The surface this nanobody covers on the head decoration protein of Oceanospirillales bacterium LUC14_002_19_P2 consists of an alanine-rich loop and one face of a nearby helix. With so many small side chains, the loop leaves much of its backbone open to a partner. All the structures here are computed, and every gain or loss is likewise an estimate rather than a measurement.

Target sequence: MPVMTEPVHTGEFLVSEGNNSISREKVVLAPNQTLLPGTVVYMDAASDQYLALDAAAADAFATAGGVLLDRVDTGDEPGEGVLIARLSEVDGTLLLWQDLSEEQINAGIEQLKPLNIFVRDGEPV

Starting nanobody: QVQLVESGGGLVQAEGSLRLSCLVSGDPGRISSVGWYRQAPGKQREFVARIAILSLTDYADSVRGRFTISKDNSKKTLYLQMGSLQPEDTAVYYCRLESEREYWGQGTQVTVSS

Modelled complex:
């Protein structure tokens, strides 16, 4: 039996963001995904669609591209989502790094820095 | 058809430098790692360096600090910058790509003279 826990709610991981919606980006999410708020995602270069950043899905050329704001379930068709894509601070304890090792998570955090997405230990700096 | 084409090998004096390139063409699907291996005559092929998921790099102890692996995603090209070269670095260098299956280039010869 799977163990179910309550996921992070919409934007709960977000500590701060730039004025208005400058930090947010509307994107296309690849099919066949169940994505929760706080999921770190990357853009697949071939399709320009976003996928969860996990060890099985991401490849050697994948780069962390943002954090998903709301839950999105895609079926057999691509879906629409909103990312925190830049200019923000996020609570690292509420981010989802599906099946990544600590080393891989640290690498993903470093990849968010050039986007000006700063991962915090749950307390504002 | 996936194809790996190495270039940049040649003859160099000890303590010299070379930069190897590997151009990836075709669609290999999801790439779990890309890297460099080398084989000297009469020896087993050995790992040199690789880039894995999230651009994590790994190096053989024998080259750590002297060689640097990098990539250019827009050009689909993998690089190996080799510095402080020594005669024991003489080998055929192979580009390797691992995805659903394993792909190898034909190799490029690096010869380091004393």
């Amino acid at each position: 039996m799977p163990v179910m826990t309550e996921p992070v709610h919409t934007g709960e991981f977000l500590v701060s963001e730039g004025n208005n919606s400058i930090s947010r980006e509307k994107v296309v999410l690849a099919p066949n995904q169940t994505l929760l708020p706080g999921t770190v995602v990357y853009m697949d270069a071939a399709s320009d669609q976003y996928l969860a950043l996990d060890a099985a899905a991401a490849d050697a050329f994948a780069t962390a591209g943002g954090v998903l704001l709301d839950r999105v379930d895609t079926g057999d068709e691509p879906g629409e989502g909103v990312l925190i894509a830049r200019l923000s601070e996020v609570d690292g304890t509420l981010l989802l790094w599906q099946d990544l090792s600590e080393e891989q998570i640290n690498a993903g955090i470093e990849q968010l820095k050039p986007l000006n997405i700063f991962v915090r230990d749950g307390e504002p700096v | 058809q996936v194809q790996l084409v190495e270039s940049g090998g040649g003859l160099v004096q000890a303590e010299g430098s070379l930069r190897l390139s590997c151009l990836v063409s075709g669609d290999p699907g999801r790439i779990s790692s890309v890297g460099w291996y080398r084989q000297a005559p009469g020896k087993q092929r050995e790992f040199v360096a690789r880039i894995a998921i999230l651009s994590l790099t790994d190096y053989a102890d024998s080259v750590r600090g002297r060689f640097t692996i990098s990539k250019d995603n827009s050009k689909k090209t993998l690089y190996l910058q080799m510095g402080s070269l020594q005669p024991e670095d003489t080998a055929v260098y192979y580009c390797r790509l691992e995805s659903e299956r394993e792909y190898w280039g034909q190799g490029t010869q690096v010869t380091v003279s004393s």

Numbering runs sequentially along each chain, without an antibody scheme. The binder's CDR1 meets the target loop from Ala57 to Phe61, its framework residue Lys71 also rests on Phe61, and its CDR2 spans the loop and the helix. This is the first working design. Mutations are always in the binder.

The first variant combines Leu54Ser and Ser55Pro in CDR2. Leu54 packs against the target's Leu53 and Gln104 and hydrogen-bonds through its backbone to Gln111, while Ser55 only grazes Ala60 and Gln111. The result is a predicted loss, with no reliable binding pose. Serine gives up nonpolar surface, and proline removes a backbone NH and restricts the loop, so either could be responsible.

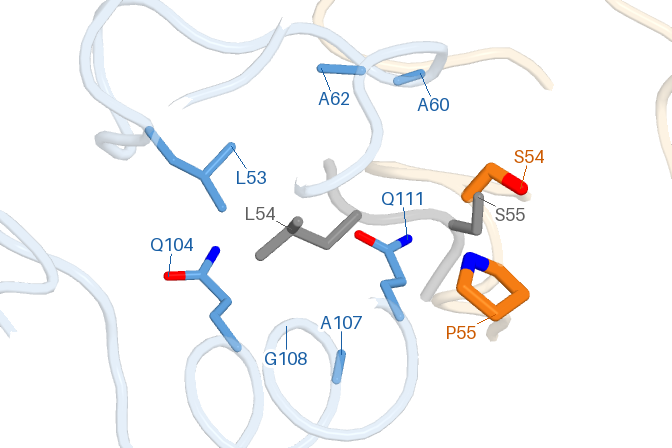
Leu54Ser and Ser55Pro, overlaid on the earlier pose near target Leu53, Gln104 and Gln111, with old side chains gray, new ones orange and target residues blue. In every panel, a dashed line is a polar contact in that particular model; some don't hold up in repeat predictions, and the text doesn't count them.

Next come Arg30Ile and Ala52Met. Arg30 hydrogen-bonds to the backbone of target Ala57 and lies against Ala57 and Asp59, whereas Ala52 hardly reaches Ala60. This pair gives a predicted loss, and its placement on the target is uncertain. Isoleucine has no side-chain donor for a backbone carbonyl, which may matter, though methionine could contribute too.

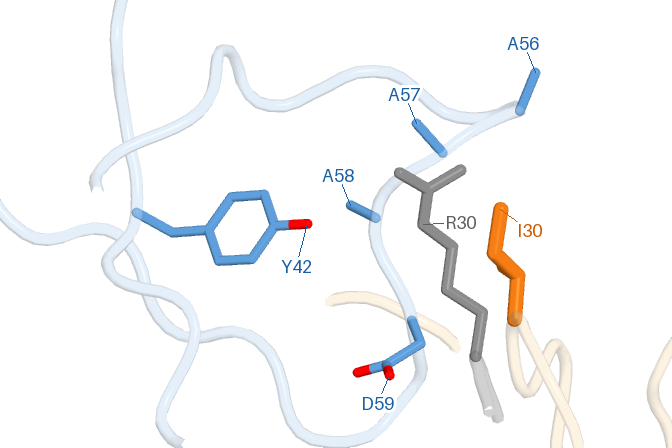
Arg30Ile beside target Ala56, Ala57, Ala58 and Asp59.

Ile31Val and Leu54Ile are both conservative. Ile31 makes a main-chain hydrogen bond with target Ala60 and packs on Phe61, and Leu54 sits against Leu53 and Gln104. Together they bring a large predicted gain, and this becomes the working design. Val31 keeps the old contacts. Ile54 keeps its own, adds target Ala55 and Leu100, and pairs its backbone with that of Asp59.

Nearby, binder Arg30 now also bonds to the backbone of target Ala55 and Ala58, and binder Ile51 meets Ala60, although binder Leu56 lets go of Gln104. Binder Ser55 now hydrogen-bonds to the backbone of Ala60 and Ala62 and to Thr63. The small changes in shape seem to let both CDRs seat more closely, but the credit cannot be divided between them.

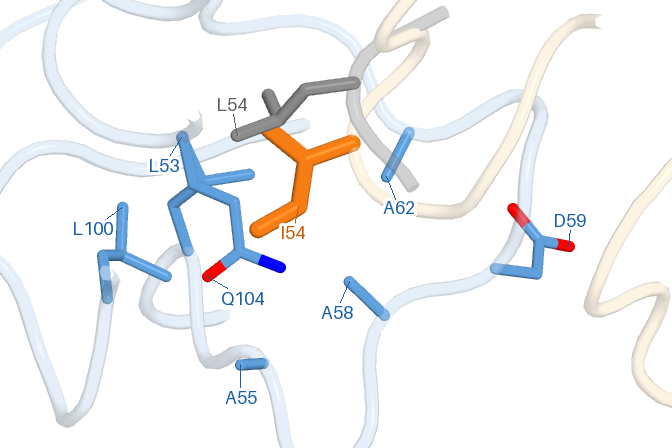
Leu54Ile among target Leu53, Ala55, Asp59, Leu100 and Gln104.

Arg30Tyr and Ile54Phe put aromatic rings in place of the arginine that bonds to the target loop and the isoleucine lodged against target Leu53 and Leu100. A large predicted loss follows, and no dependable pose emerges. Tyrosine offers fewer donors than arginine, and phenylalanine may be too broad for the space between loop and helix.

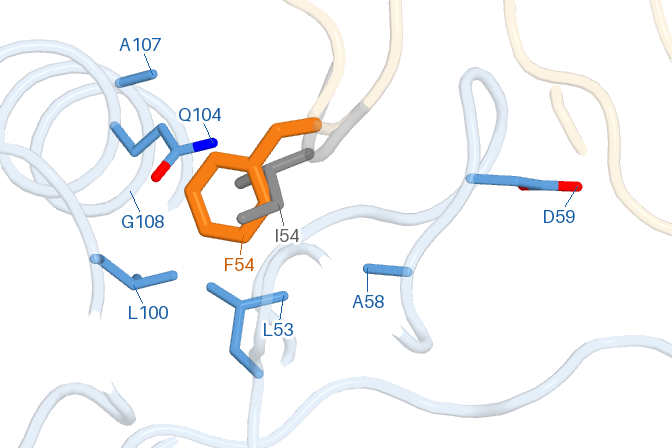
Ile54Phe near target Leu53, Leu100, Gln104 and Ala107.

Val34Trp and Ala52Val enlarge a residue that packs on target Phe61 and one that just brushes Ala60. The prediction is a large loss, with the complex poorly defined. Tryptophan could well crowd Phe61, although the valine is not tested separately.

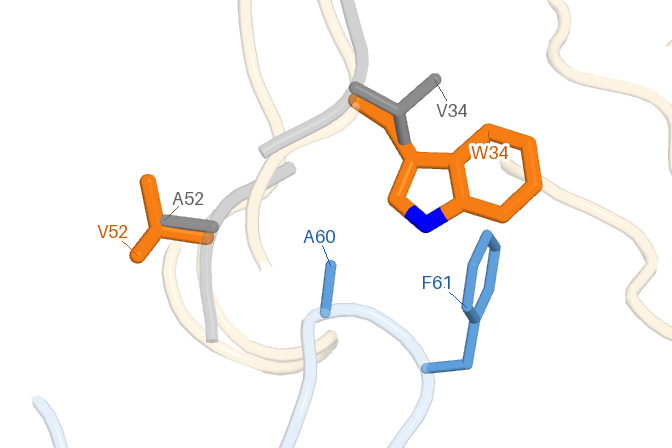
Val34Trp and Ala52Val, superimposed on the earlier pose beside target Ala60 and Phe61.

Ile54Trp comes with Ser55Thr. Ile54 fills the space by target Leu53 and Leu100, and Ser55 bonds to Ala60, Ala62 and Thr63. This variant registers a large predicted loss and finds no convincing pose. The indole is probably too bulky, and although threonine keeps a hydroxyl, its extra methyl may not fit so close to the target backbone.

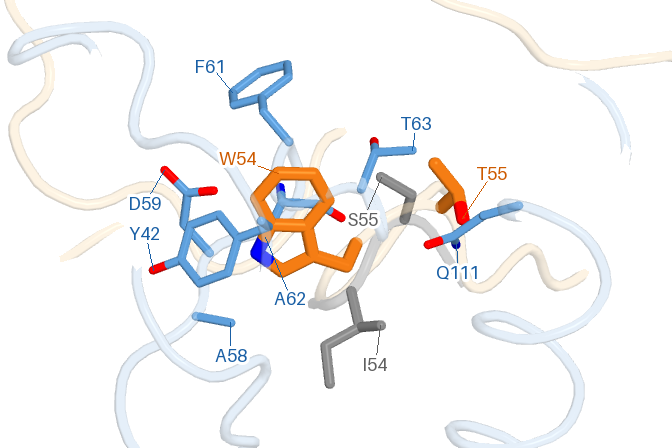
Ile54Trp and Ser55Thr, laid over the earlier pose near target Asp59, Ala62, Thr63 and Gln111.

Arg30Tyr is then paired with Ile54Asn, again changing the contacts with the target's loop backbone and its leucines. The outcome is a large predicted loss, without a trustworthy pose. Asparagine is close to isoleucine in size, but burying an amide against leucines is usually costly. Its effect cannot be separated from the tyrosine's.

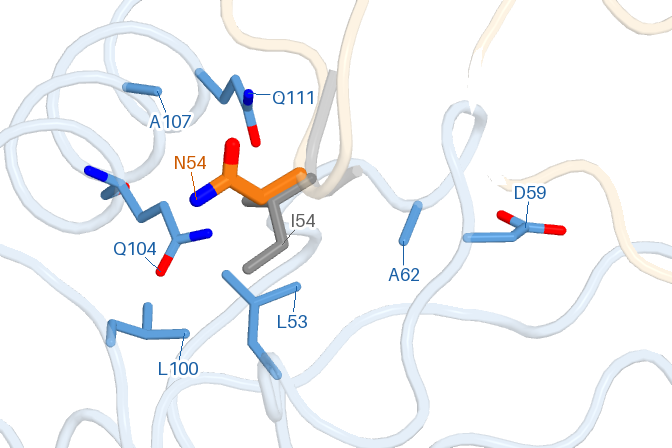
Ile54Asn, overlaid on the earlier pose among target Leu53, Leu100 and Gln104.

Ala52Leu and Leu56Ile alter a residue that skims target Ala60 and one that now packs only on Glu103. Here there is a predicted gain, and both mutations are carried forward. Leu52 makes only glancing contact with Asp59 and Ala60, while Ile56 packs on Gln104 and Ala107. A better fit against the helix is a plausible reason, though the leucine may help as well.

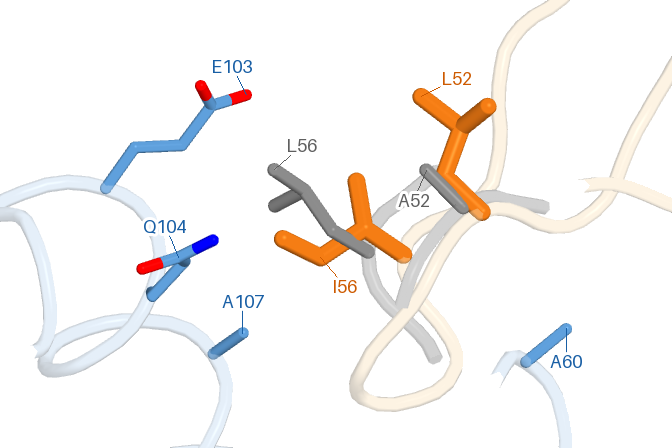
Leu56Ile and Ala52Leu with target Ala60, Glu103, Gln104 and Ala107.

Val31Trp and Ile53Tyr replace the valine beside target Ala60 and Phe61 and the isoleucine lying across Ala55, Ala58 and Asp59. They produce a large predicted loss, and the binder cannot be placed with confidence. Both sites lie directly on the target loop, where large rings might hold the backbones too far apart to bond.

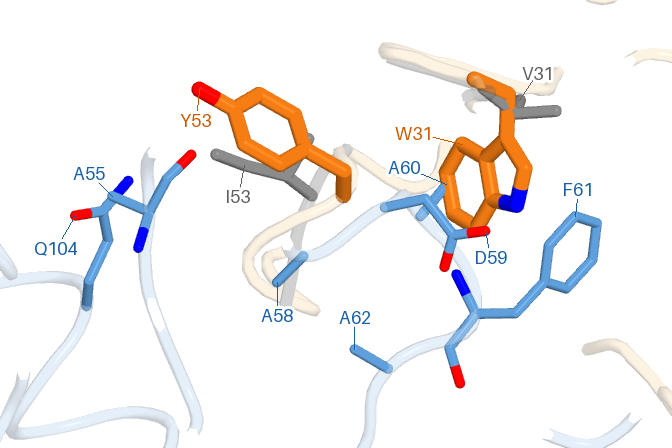
Ile53Tyr and Val31Trp, set on the earlier pose by target Ala55, Ala58, Asp59 and Phe61.

Arg30Lys and Ile54Phe change the residue bonded to the backbone of target Ala55, Ala57 and Ala58 and the one packed on Leu53, Leu100 and Gln104. The computed result is a large loss, and the pose is unreliable. Lysine keeps the charge but lacks the flat guanidinium that can span several carbonyls. Since phenylalanine is present too, this says little about lysine alone.

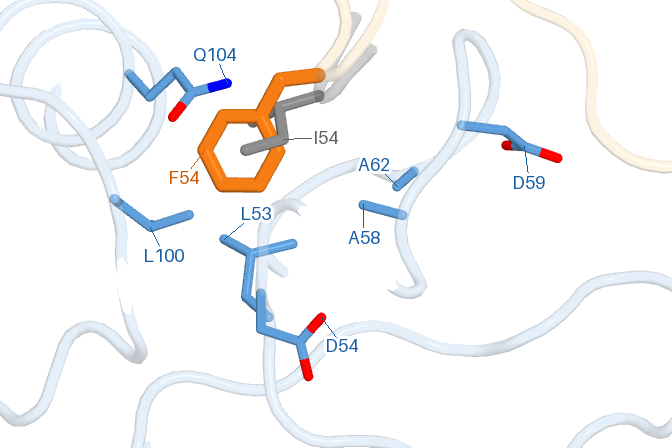
Ile54Phe beside target Leu53, Asp59, Leu100 and Gln104.

Arg30Thr and Val31Ile both fall in CDR1, where the arginine bonds to the target loop and the valine contacts Ala60 and Phe61. This too is a large predicted loss, but with a pose that can be read. Thr30 only packs on Asp59, and the arginine's hydrogen bonds are gone. Ile31 keeps the valine's contacts and adds packing on Asp59 and Ala60. In CDR2, Ile53 loses target Ala58 and Ser55 loses its main-chain bond with Ala62. The extra packing apparently cannot make up for the missing bonds.

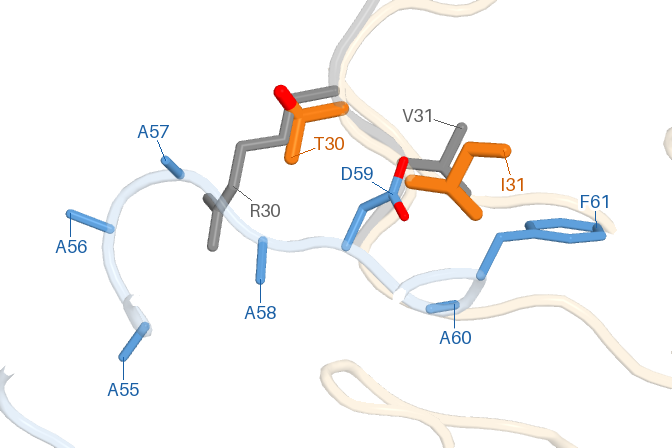
Arg30Thr and Val31Ile along the target loop from Ala55 to Phe61.

Ile51Phe and Leu52Gln sit at the start of CDR2. Ile51 packs on target Ala60, and Leu52 lightly touches Asp59 and Ala60. The pair yields a predicted gain and joins the working design. Phe51 only grazes Ala60, Gln52 is as peripheral as the leucine was, and binder Ile53 loses contact with target Ala58. These contacts do not explain the gain.

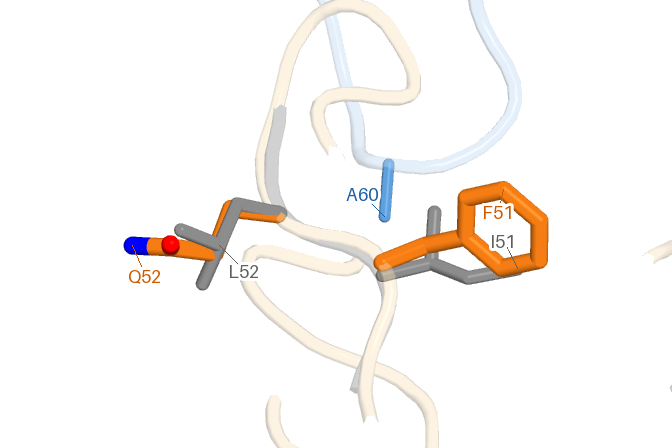
Ile51Phe and Leu52Gln near target Ala60.

Ile53Leu and Ser55Asp change the residue packed on target Ala55 and Asp59 and the serine bonded to Ala60, Ala62 and Thr63. The variant shows a large predicted loss and no well-defined pose. Aspartate cannot donate a side-chain hydrogen bond as serine does, and it would bring negative charge close to backbone carbonyls. Leucine's different branching may add to the cost.

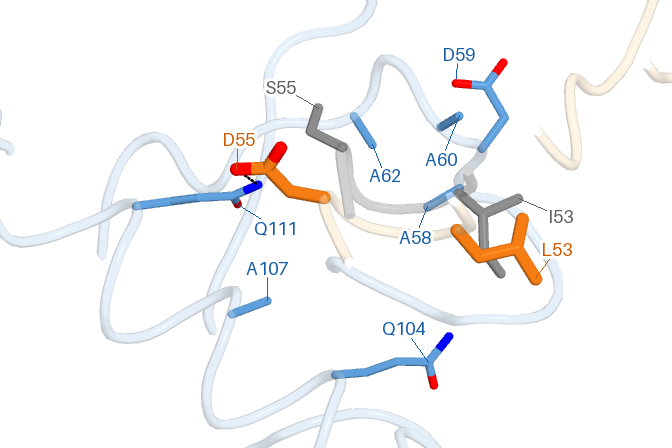
Ser55Asp and Ile53Leu near target Asp59, Ala60, Ala62 and Gln111.

With Ile53Thr and Ile54Thr, the isoleucines resting on target Ala55 and Asp59 and on Leu53 and Leu100 both become smaller and more polar. A large loss is predicted, and the docking is uncertain. Threonine preserves the beta branch, so branching alone seems insufficient at one or both sites.

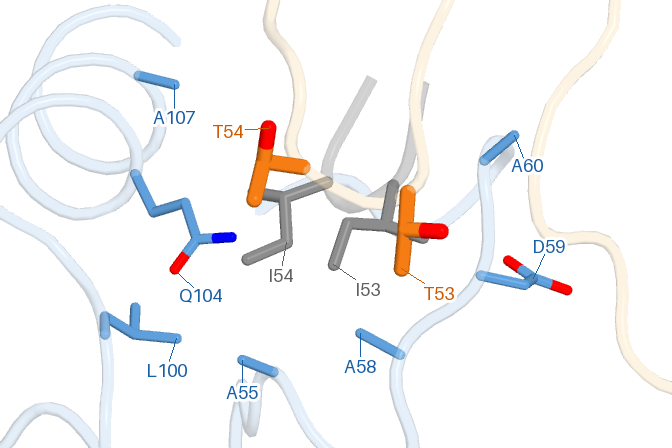
Ile53Thr and Ile54Thr, placed on the earlier pose near target Ala55, Asp59, Leu100 and Gln104.

Arg30Val and Ile53Leu affect two residues that share target Ala55 and Asp59, the arginine also reaching Ala57 and Ala58. They amount to a large predicted loss, with no credible pose. Valine cannot replace the arginine's hydrogen bonds, which would be reason enough, so the effect of the leucine remains open.

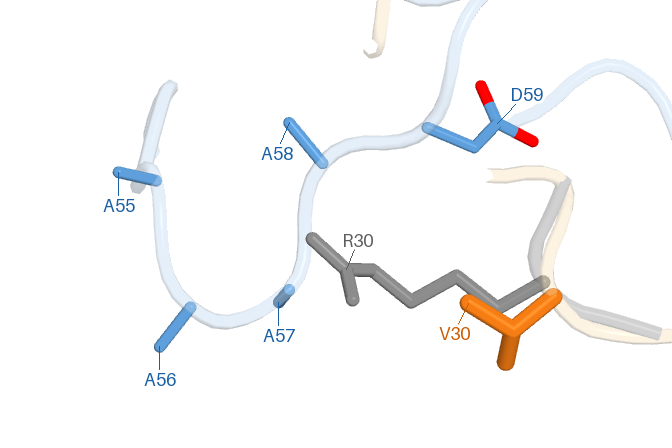
Arg30Val beside target Ala55, Ala57, Ala58 and Asp59.

Ile53Ser and Ser55Gly trim the side chain covering target Ala55 and Asp59 and remove the hydroxyl beside Ala60, Ala62 and Thr63. The estimate is a large loss. Ser53 finds new hydrogen bonds to the target's Ala57 backbone and Gln104, and binder Ile54 picks up Ala57. However, Gly55 merely brushes Asp59, Ala60 and Gln111, and binder Arg30 loses Ala57 and Ala58. The new polar contacts appear to be a poor trade for the network they replace.

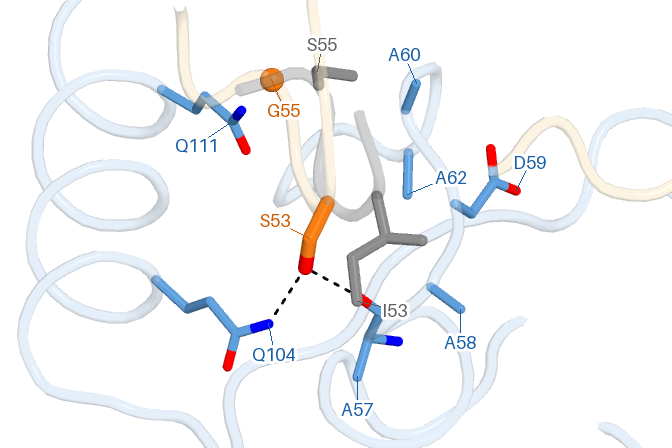
Ile53Ser and Ser55Gly among target Ala57, Ala60, Ala62 and Gln104.

Arg30Thr and Val31Ile return, now with Phe51 and Gln52 in the binder. As before, the arginine bonds to the target loop and the valine meets Ala60 and Phe61. Once more the pair gives a large predicted loss. Thr30 scarcely reaches Asp59, while Ile31 keeps its bond to Ala60 and packs on Ala60 and Phe61. No other contacts are lost this time, which points toward the missing arginine bonds without clearing the isoleucine.

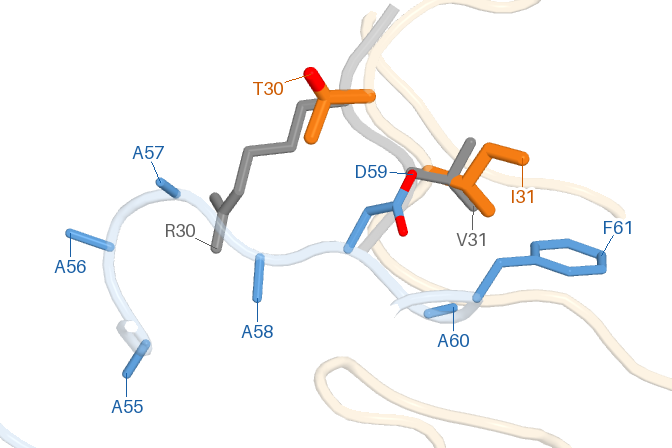
Arg30Thr and Val31Ile with target Ala57, Asp59, Ala60 and Phe61.

Arg30Tyr and Ile54Leu replace the arginine on the target loop and restore the starting residue next to target Leu53, Leu100 and Gln104. This is a predicted loss, though a milder one. Tyr30 bonds to the backbone of Ala55 and Ala58, but not Ala57, and packs along Ala56 through Asp59. Leu54 retains the isoleucine's contacts and adds Ala58. Binder Val31 gains a backbone bond to Asp59, while binder Ile53 loses its packing there. Tyrosine thus seems a partial substitute for arginine, and the larger losses in its earlier pairings may owe much to Phe54 and Asn54.

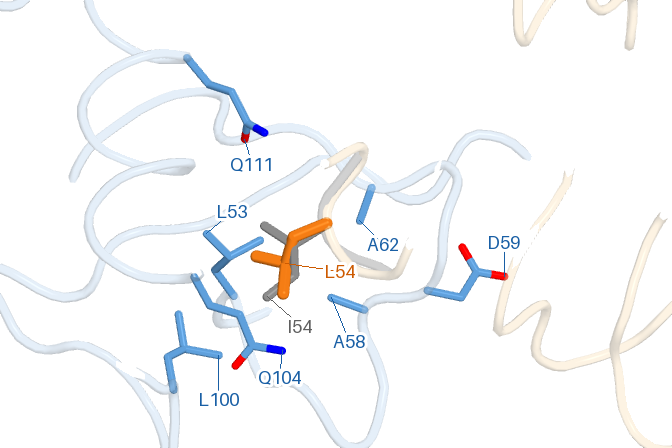
Ile54Leu among target Leu53, Ala58, Leu100 and Gln104.

The best design overall is therefore the working design carrying Ile31Val, Ile51Phe, Ala52Gln, Leu54Ile and Leu56Ile. It represents a large predicted gain over the start, and its interface is modelled with confidence.

Final nanobody: QVQLVESGGGLVQAEGSLRLSCLVSGDPGRVSSVGWYRQAPGKQREFVARFQIISITDYADSVRGRFTISKDNSKKTLYLQMGSLQPEDTAVYYCRLESEREYWGQGTQVTVSS

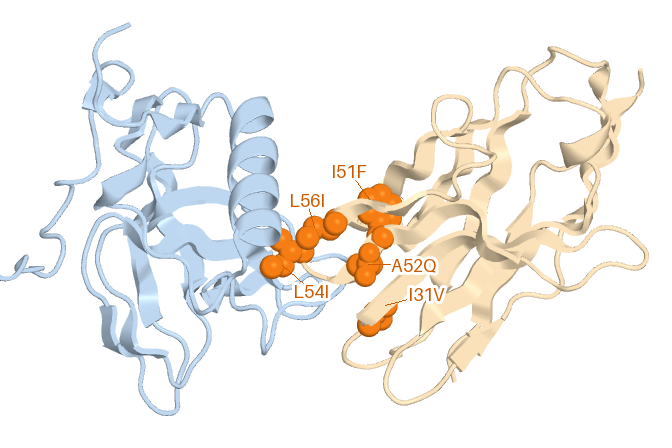
The final complex, with the target pale blue, the binder pale orange and the side chains that differ from the start as orange spheres.

On this target, the predictions favor a binder that hydrogen-bonds to the exposed loop backbone and packs compact aliphatic side chains around it. They favor arginine at binder position 30, reaching target Ala55, Ala57 and Ala58, and serine at 55, small enough to bond closely with Ala60, Ala62 and Thr63. Isoleucine suits position 54, against target Leu53, Leu100 and Gln104, as well as 53 on the loop and 56 on the helix at Glu103, Gln104 and Ala107. Binder Val31 and Val34 enclose target Phe61 together with framework Lys71 and Asn73, which also hydrogen-bond to Thr63 and the Phe61 backbone, respectively.

Binder positions 51 and 52 are peripheral and accept phenylalanine and glutamine. Elsewhere, the predictions argue against aromatic bulk at 31, 34, 53 and 54, polar side chains at 53 and 54, and replacing Arg30 or Ser55. Because every variant changes two residues, these preferences rest on patterns across pairs, and are best supported at the repeatedly varied positions 30 and 53 to 55.